Q: A loop phenylalanine is the most distinctive feature of this site: a large aromatic side chain with greasy neighbours on one side and charged ones on the other. It belongs to a pyridoxal-dependent decarboxylase domain protein from Rhabditida, and the binder is a 71-residue minibinder.
Target sequence: MEGYRKQINMLMDHAAYFTQRIKETEGYEMVVDSPEFLNICFWYIPSKLRKLDPAEKKARLEKIAPKNKAKMKERGTTMVGYQPDKQRPNFFRMIISNQAITREDLDFLIKEIVDIGESL
Starting binder sequence: QSISLKEVFMILLEALMAGASEEEARERFEYLLENYPGAFKTVTDEENPRELVQDFLDLAISIARREAAAQ

Predicted starting complex, target first:
């Protein structure tokens, strides 16, 4: 019985790590500043978009997460999703559910989102 | 009174550990979402709750199966 508590605690530790790394990395913004449990939601704002007027930035940003996810899937990275929202630009949704994930995997994911996002 | 997303997840996991079906766990999750929306801070849209339900349900099933195998 205690085994599943350890599994959950490990996932929570990874979620906290991922959240901190996202907050530390330029271009990312949290959808919810203090994510709850294992549900981490964020935008990556490519540098090209950051100086656009708000309406154009919103229209462009809405397409970033879906396009980013599609390219990551082509590379074999399938652990991140995106979420449609009628009031906010589409954002990335990461649920820290893979029990085998490492901090190195999370760091790789963060970098991959940046690299792909900058190419869009 | 509020309930946290972790508490919702634990309710689902405990039900599965006690023998509830996937559909029963989903129905329970949707009930909690409807009655305790504060537990889902990032979710205000009907489309979002359904994807979130599936992801957490899959996680709870994975843990329940792993616990059964360790017996």
């Amino acid at each position: 019985m205690e085994g599943y508590r350890k599994q959950i605690n490990m996932l929570m530790d990874h979620a906290a790590y991922f959240t901190q790394r996202i907050k530390e990395t330029e271009g990312y913004e949290m959808v919810v500043d203090s994510p709850e449990f294992l549900n981490i939601c964020f935008w990556y704002i490519p540098s090209k978009l950051r100086k656009l007027d708000p309406a154009e930035k919103k229209a462009r940003l809405e397409k970033i997460a879906p396009k980013n996810k599609a390219k990551m899937k082509e590379r074999g990275t399938t652990m991140v999703g995106y979420q449609p929202d009628k009031q906010r630009p589409n954002f990335f949704r990461m649920i820290i559910s893979n029990q085998a994930i490492t901090r190195e995997d999370l760091d790789f994911l963060i970098k991959e989102i940046v690299d792909i996002g900058e190419s869009l | 009174q509020s309930i946290s997303l972790k508490e919702v997840f634990m309710i689902l996991l405990e039900a599965l550990m006690a023998g509830a079906s996937e559909e029963e766990a989903r129905e329970r999750f949707e009930y909690l979402l409807e009655n305790y929306p504060g537990a889902f801070k990032t979710v205000t849209d009907e489309e979002n709750p359904r994807e979130l339900v599936q992801d957490f349900l899959d996680l709870a099933i994975s843990i329940a199966r792993r616990e059964a195998a360790a017996q």
The phenylalanine is target Phe37. How does the starting binder meet it?

A: With helices 1 and 3. Binder Leu5, Lys6, Phe9 and Phe56 all pack against target Phe37. Nearby, binder Glu51 and Asp55 form salt bridges with target Arg93, while binder Glu67 reaches target Tyr4 and Gln7. Structures and outcomes alike are computed: each result is a forecast shift in binding, not a laboratory measurement. The starting binder is the first template, and each step is compared with the template of the moment.

Q: The first step combines p.Asp45Asn in a loop with p.Leu59Phe and p.Glu67Gln on helix 3. Do these substitutions tend to improve or spoil predicted binding?

A: They seem to do neither, so the template stays as it was. Asn45 only brushes target Asp85, where Asp45 brushed Lys86. Phe59 keeps Leu59's packing on target Leu11 and Ser97 and adds Leu38. Gln67 still packs on target Tyr4 but loses Glu67's hydrogen bonds to the Tyr4 backbone and to Gln7. Binder Arg66 gains a hydrogen bond to Gln7, while Met10 loses its packing on Tyr4 and Ile8. Gains and losses may cancel, and no single substitution can be judged.

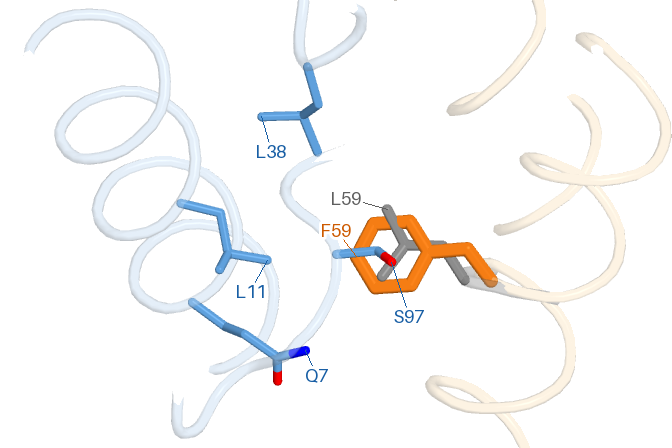
Binder p.Leu59Phe, with the old side chain gray, the new one orange, and target Gln7, Leu11, Leu38 and Ser97 blue. In every panel, a dashed line is a polar contact in that particular model; the description keeps to bonds found in a majority of the models.

Q: The next step joins p.Arg28Lys on helix 2, p.Phe40Val in a loop and p.Ala68Glu near the end of helix 3. Is this a favourable change for binding the target?

A: Yes, favourable by prediction, and all three substitutions enter the template. None of these positions has a steady target contact before or after, so the contacts do not explain the gain. Nor can it be assigned to one of the three.

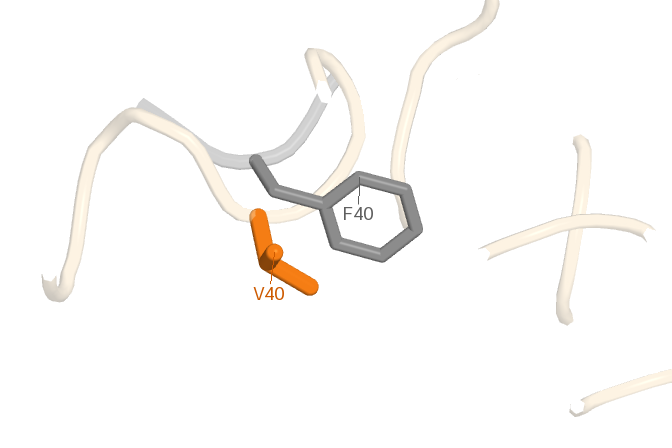
Binder p.Phe40Val, with no target residue close enough to be drawn.

Q: Now p.Phe9Gly and p.Leu13Gly on helix 1, together with p.Phe56Tyr on helix 3. Could they give the binder a tighter hold on the target?

A: No, a looser hold is predicted, and the template is unchanged. In it, Phe9 packs on target Ile8 and Phe37, Leu13 on Tyr4, and Phe56 on Phe37, Leu38, Asn39 and Ile95. The new side chains are not placed reliably enough to read their contacts. Glycine has no side chain to pack with, which probably hurts, but the share due to Tyr56 stays unknown.

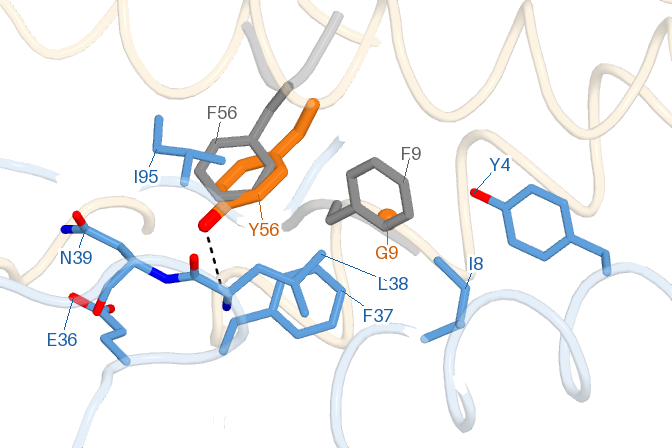
Binder p.Phe56Tyr and p.Phe9Gly beside target Tyr4, Ile8, Glu36, Phe37, Leu38, Asn39 and Ile95.

Q: Predict the consequence of p.Glu46Asp, p.Glu51Gln and p.Ile63Phe, all on helix 3, for target engagement.

A: Probably weaker engagement; the template stands. Asp46 loses Glu46's hydrogen bond to target Gln83. Gln51 merely grazes Gln83 and Arg93, where Glu51 had a salt bridge with Arg93. Phe63 does spread further, from Tyr4 alone to Tyr4, Gln7, Ile8, Leu11 and Gln99, but binder Glu67 loses its hydrogen bond to the Tyr4 backbone. One likely cost is charge, since neutral glutamine cannot form a salt bridge with arginine. The three effects are not separated.

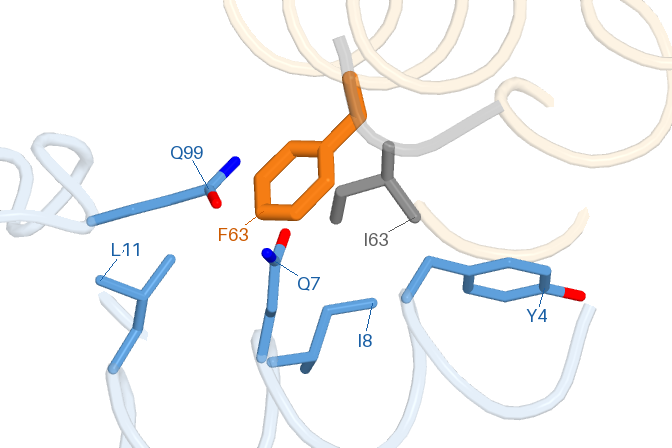
Binder p.Ile63Phe beside target Tyr4, Gln7, Ile8, Leu11 and Gln99.

Q: Next comes p.Asn48Gly alone, at the start of helix 3. Does it tend to improve or spoil predicted binding?

A: It tends to improve it, by a large margin, and Gly48 joins the template. Asn48 has no steady target contact, and Gly48 only skims target Gln83, too little to explain such a gain. The visible change is in the preceding loop: the backbone of binder Lys41 hydrogen-bonds to target Arg88, and Thr42 hydrogen-bonds to Glu36. Perhaps the small glycine lets that loop settle against the target.

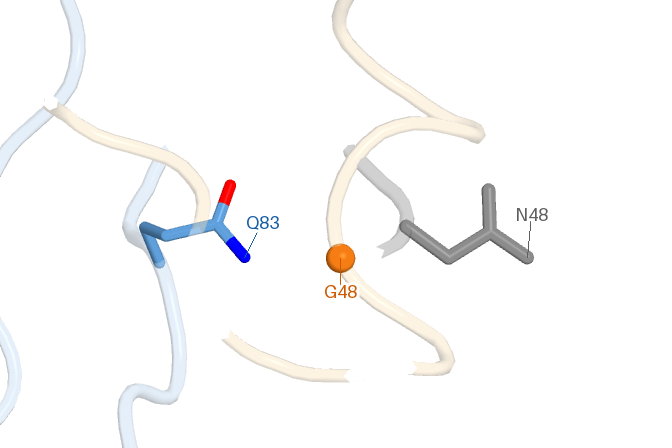
Binder p.Asn48Gly near target Gln83, with the old binder laid onto the new pose.

Q: Is p.Phe9Met, on helix 1, a favourable change for binding the target?

A: No, unfavourable by prediction, so Phe9 remains in the template. Phe9 packs on target Ile8 and Phe37; Met9 keeps only Phe37. Binder Lys6 also loses its packing on Met12, while Glu67 gains some on Gly3. Methionine is greasy too, so the missing aromatic ring is the likelier cost.

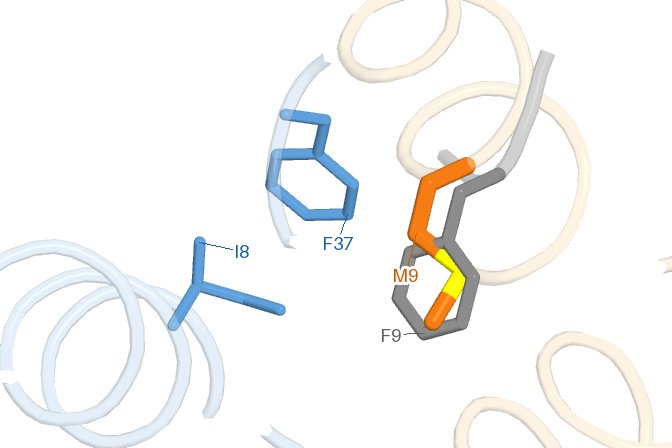
Binder p.Phe9Met beside target Ile8 and Phe37.

Q: Could p.Phe56Met with p.Leu59Phe, both on helix 3, give the binder a tighter hold?

A: No, a looser hold is expected, and neither is kept. Met56 still packs on target Phe37 and Leu38 but gives up Phe56's contacts with Asn39 and Ile95. Phe59 widens Leu59's reach from Leu11 and Ser97 to include Gln7, Ile8 and Leu38. Around them, binder Leu52 gains packing on Asn39, Met10 loses Tyr4 and Ile8, and Glu67 loses its hydrogen bond to the Tyr4 backbone. Losing the aromatic ring at 56 may matter most, though the pair leaves that open.

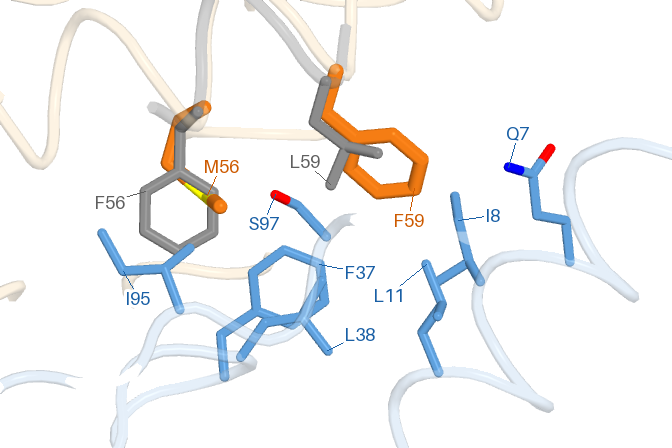
Binder p.Leu59Phe and p.Phe56Met beside target Gln7, Ile8, Leu11, Phe37, Leu38, Ile95 and Ser97.

Q: Predict the consequence of p.Met17Asn, towards the end of helix 1, for target engagement.

A: Probably weaker engagement, and Met17 stays in the template. Met17 packs on target Tyr4; Asn17 hydrogen-bonds to that same residue instead. Binder Ser62 gains a hydrogen bond to Gln99, but Glu67 loses the one to the Tyr4 backbone. Greasy packing against the tyrosine seems worth more here than a polar contact.

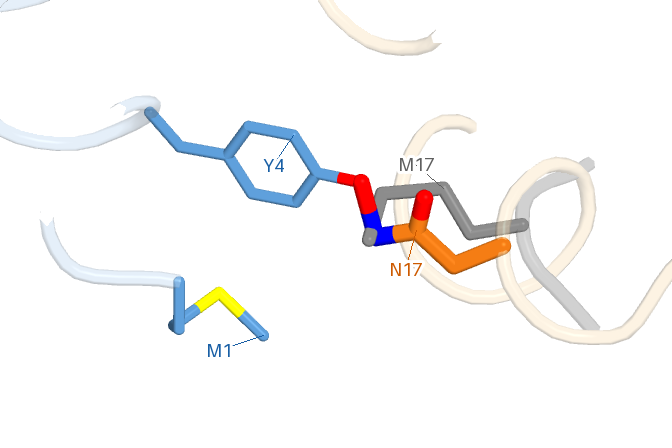
Binder p.Met17Asn beside target Met1 and Tyr4.

Q: Then p.Leu13Phe on helix 1 and p.Ile63His on helix 3. Do they tend to improve or spoil predicted binding?

A: They tend to spoil it, badly, and the template does not move. Yet the new residues touch more. Phe13 packs on target Met1 as well as Tyr4. His63 keeps Ile63's packing on Tyr4 and Ile8, adds Gln7, and hydrogen-bonds to Gln7 and Gln99. Binder Glu67 also gains a hydrogen bond to the Met1 backbone. Against that, Lys6 loses Met12, Met10 loses Ile8, and Met17 loses Tyr4. The larger Phe13 may disturb its helix 1 neighbours, but the two substitutions are not tested apart.

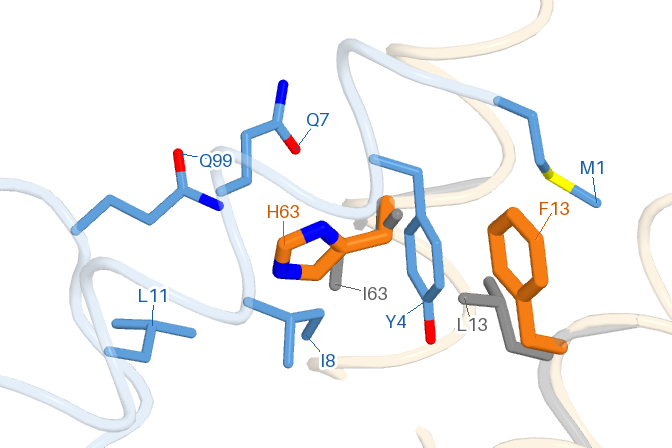
Binder p.Ile63His and p.Leu13Phe beside target Met1, Tyr4, Gln7, Ile8, Leu11 and Gln99.

Q: Is p.Asp45Thr in the loop, with p.Pro49Lys on helix 3, a favourable change?

A: Yes, favourable by prediction, and both enter the template. Asp45 only skims target Lys86; Thr45 lightly touches Gln83, Pro84 and Lys86. Position 49 has no steady contact either way. Nearby, binder Thr42 now packs on Glu36, and Thr44 packs on Lys86 and hydrogen-bonds to its backbone, while Met10 loses Tyr4. The closer loop contacts may account for the gain, but the pair cannot be split.

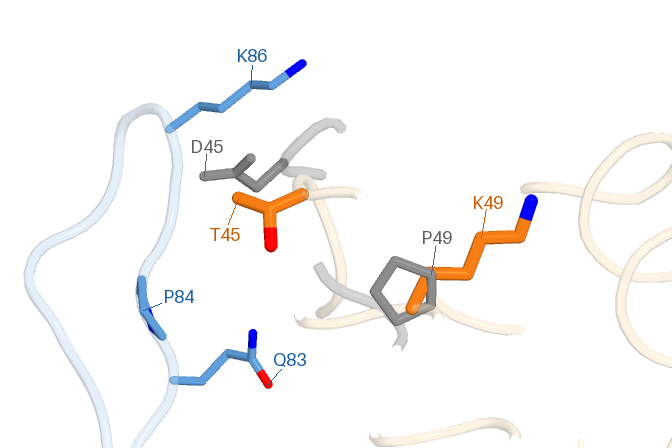
Binder p.Asp45Thr and p.Pro49Lys near target Gln83, Pro84 and Lys86.

Q: Could p.Leu5Trp and p.Leu13Ile on helix 1, with p.Asp55Ile on helix 3, give a tighter hold?

A: No, a much looser hold is predicted, and the template is kept. Trp5 packs on target Glu36 and Phe37 just as Leu5 does, and Ile13 adds Ile8 to Leu13's contact with Tyr4. Ile55 keeps the packing on Ile95 but loses Asp55's salt bridge with Arg93. Elsewhere, binder Lys6 trades Phe37 for Ile8 and a hydrogen bond to Asn9, Met10 gains Tyr4, and Thr44 loses packing on Asp85 and its hydrogen bond to the Lys86 backbone. Uncharged isoleucine leaves Arg93 without its partner, a plausible main cost, though not an isolated one.

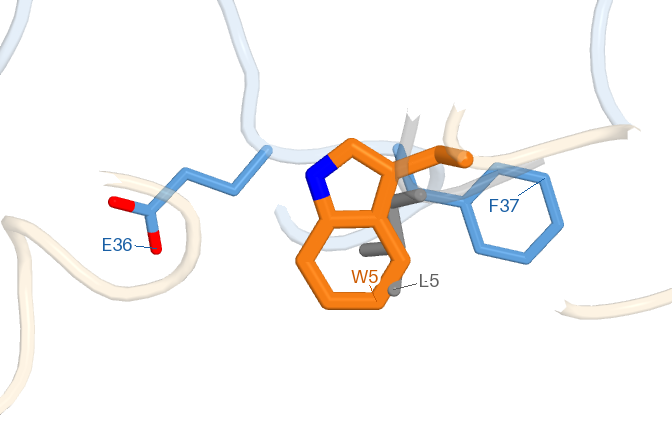
Binder p.Leu5Trp beside target Glu36 and Phe37, with the old binder laid onto the new pose.

Q: Predict the consequence of p.Leu5Thr alone for target engagement.

A: Probably no change in engagement, and Leu5 stays. Thr5 still packs on target Glu36 and Phe37. Binder Val40 gains packing on Glu36, while Phe9 loses Ile8 and Phe56 loses Leu38. Position 5 appears to tolerate a smaller, more polar side chain.

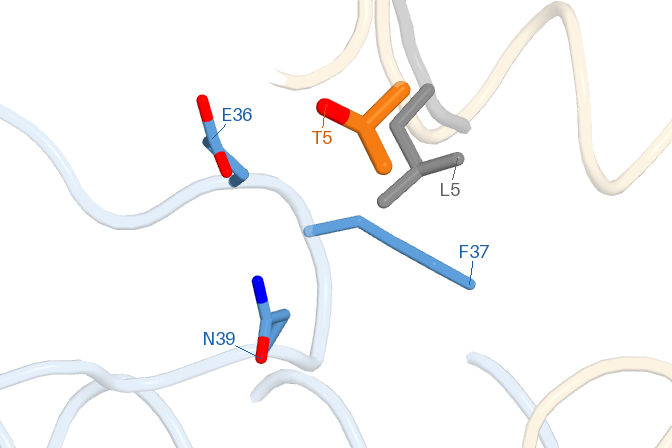
Binder p.Leu5Thr beside target Glu36, Phe37 and Asn39.

Q: Do p.Asn35Gln on helix 2 and p.Ser62Gln on helix 3 tend to improve or spoil predicted binding?

A: They seem to do neither, and the template is unchanged. Position 35 has no steady target contact before or after. Ser62 has none in this template, and Gln62 only grazes target Ser97. So little changes at the interface that a level result is unsurprising.

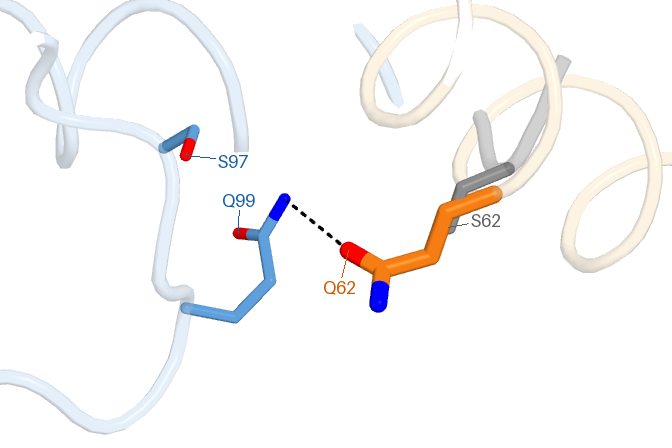
Binder p.Ser62Gln beside target Ser97 and Gln99.

Q: Is p.Ala39Arg in the loop, together with p.Glu67Gly on helix 3, a favourable change?

A: No, strongly unfavourable by prediction; neither is carried on. Arg39 only brushes target Glu36, as Ala39 does. Glu67 packs on Tyr4 and hydrogen-bonds to the Met1 backbone, and Gly67 has no steady contact at all. Binder Met10 gains Tyr4, and the Thr42 backbone gains a hydrogen bond to Gln83, but Thr42 loses its packing on and hydrogen bond to Glu36. The missing side chain at 67 is a likely cost, alongside any effect of Arg39.

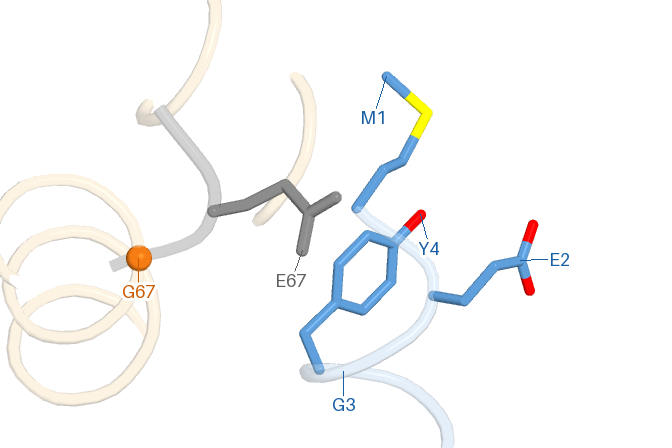
Binder p.Glu67Gly beside target Met1, Glu2, Gly3 and Tyr4.

Q: Could p.Lys6Trp on helix 1 and p.Gly48Tyr on helix 3 give a tighter hold?

A: No, a looser hold is predicted, and the template remains. Trp6 packs on target Met12 and Phe37, as Lys6 does. Tyr48 packs on Gln83, where Gly48 only skims Gln83 and Arg93. But binder Thr44 loses both its packing on Lys86 and its hydrogen bond to the Lys86 backbone. A bulky residue at 48 may disturb the loop, though Trp6 could contribute.

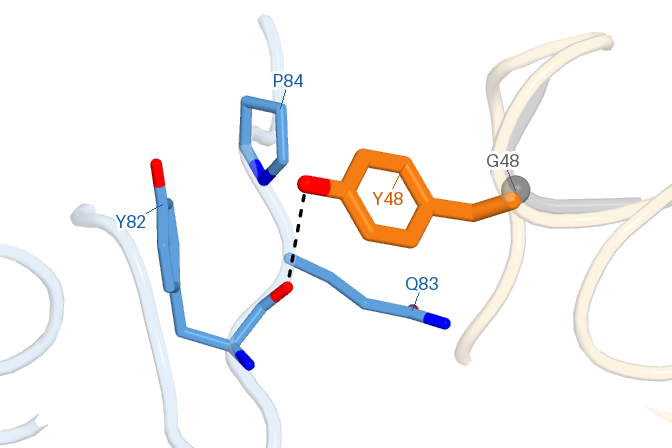
Binder p.Gly48Tyr beside target Tyr82, Gln83 and Pro84.

Q: Predict the consequence of p.Phe56Ile and p.Leu59Ser, both on helix 3.

A: Probably much weaker engagement, and the template stands. Phe56 packs on target Phe37, Leu38, Asn39 and Ile95; Ile56 lightly touches only Leu38 and Ile95. Ser59 keeps Ser97 but loses Leu11. Binder Met10 gains Tyr4 and Leu52 gains Asn39, while Met17 loses Tyr4, Thr44 loses Lys86 and Ile63 loses Ile8. Both new side chains are smaller, which probably leaves the greasy patch less well covered.

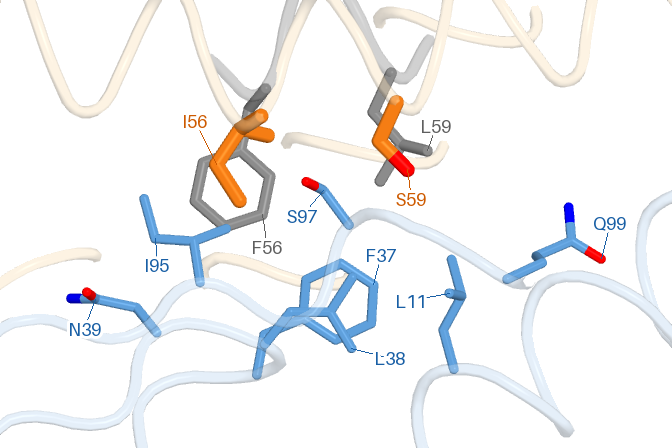
Binder p.Phe56Ile and p.Leu59Ser beside target Leu11, Phe37, Leu38, Asn39, Ile95, Ser97 and Gln99.

Q: Which design is best overall?

A: The template formed at the p.Asp45Thr and p.Pro49Lys step, which also carries p.Arg28Lys, p.Phe40Val, p.Ala68Glu and p.Asn48Gly. It is predicted to bind far better than the starting binder.
Best binder sequence: QSISLKEVFMILLEALMAGASEEEAREKFEYLLENYPGAVKTVTTEEGKRELVQDFLDLAISIARREEAAQ

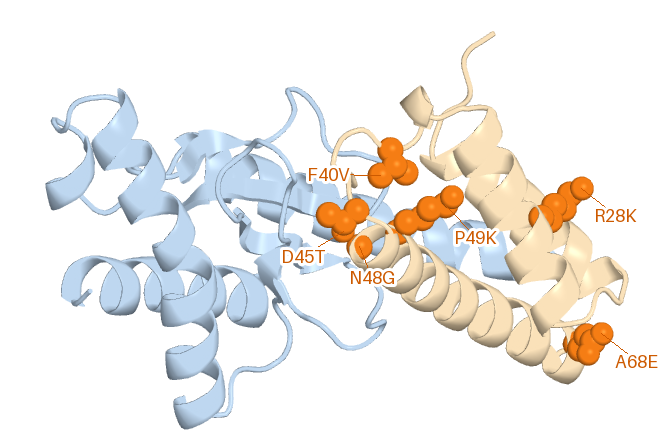
The whole complex, target pale blue and binder pale orange, with the side chains that differ from the starting binder as orange spheres.

Q: What does this target want from a binder?

A: The predictions favour greasy side chains from helices 1 and 3 over target Tyr4, Ile8, Leu11, Phe37, Leu38 and Ile95. Phenylalanine at binder 9 has the clearest support, since methionine alone weakens the prediction. Phenylalanine at 56 also looks valuable: tyrosine, methionine and isoleucine all appear in weaker designs, though always with other substitutions. Met17 suits Tyr4 better than asparagine does. Leucine at 13 and 59 and isoleucine at 63 are sensible to keep, on less certain evidence.

Around that patch, the predictions favour an acid at 55 facing target Arg93, and a side chain at 67 that can reach Tyr4 and the Met1 backbone. Glutamine at 67 appears in a level result, glycine in a much weaker one, both in company. Gly48 is the best-supported single gain, and threonines at 42, 44 and 45 line the loop near Glu36 and Lys86. Position 5 is more forgiving.

What to avoid, on these predictions, is trimming the greasy core, removing the charge facing Arg93, or crowding position 48. Counting contacts is not enough either: several weaker designs touch more of the target at the altered positions.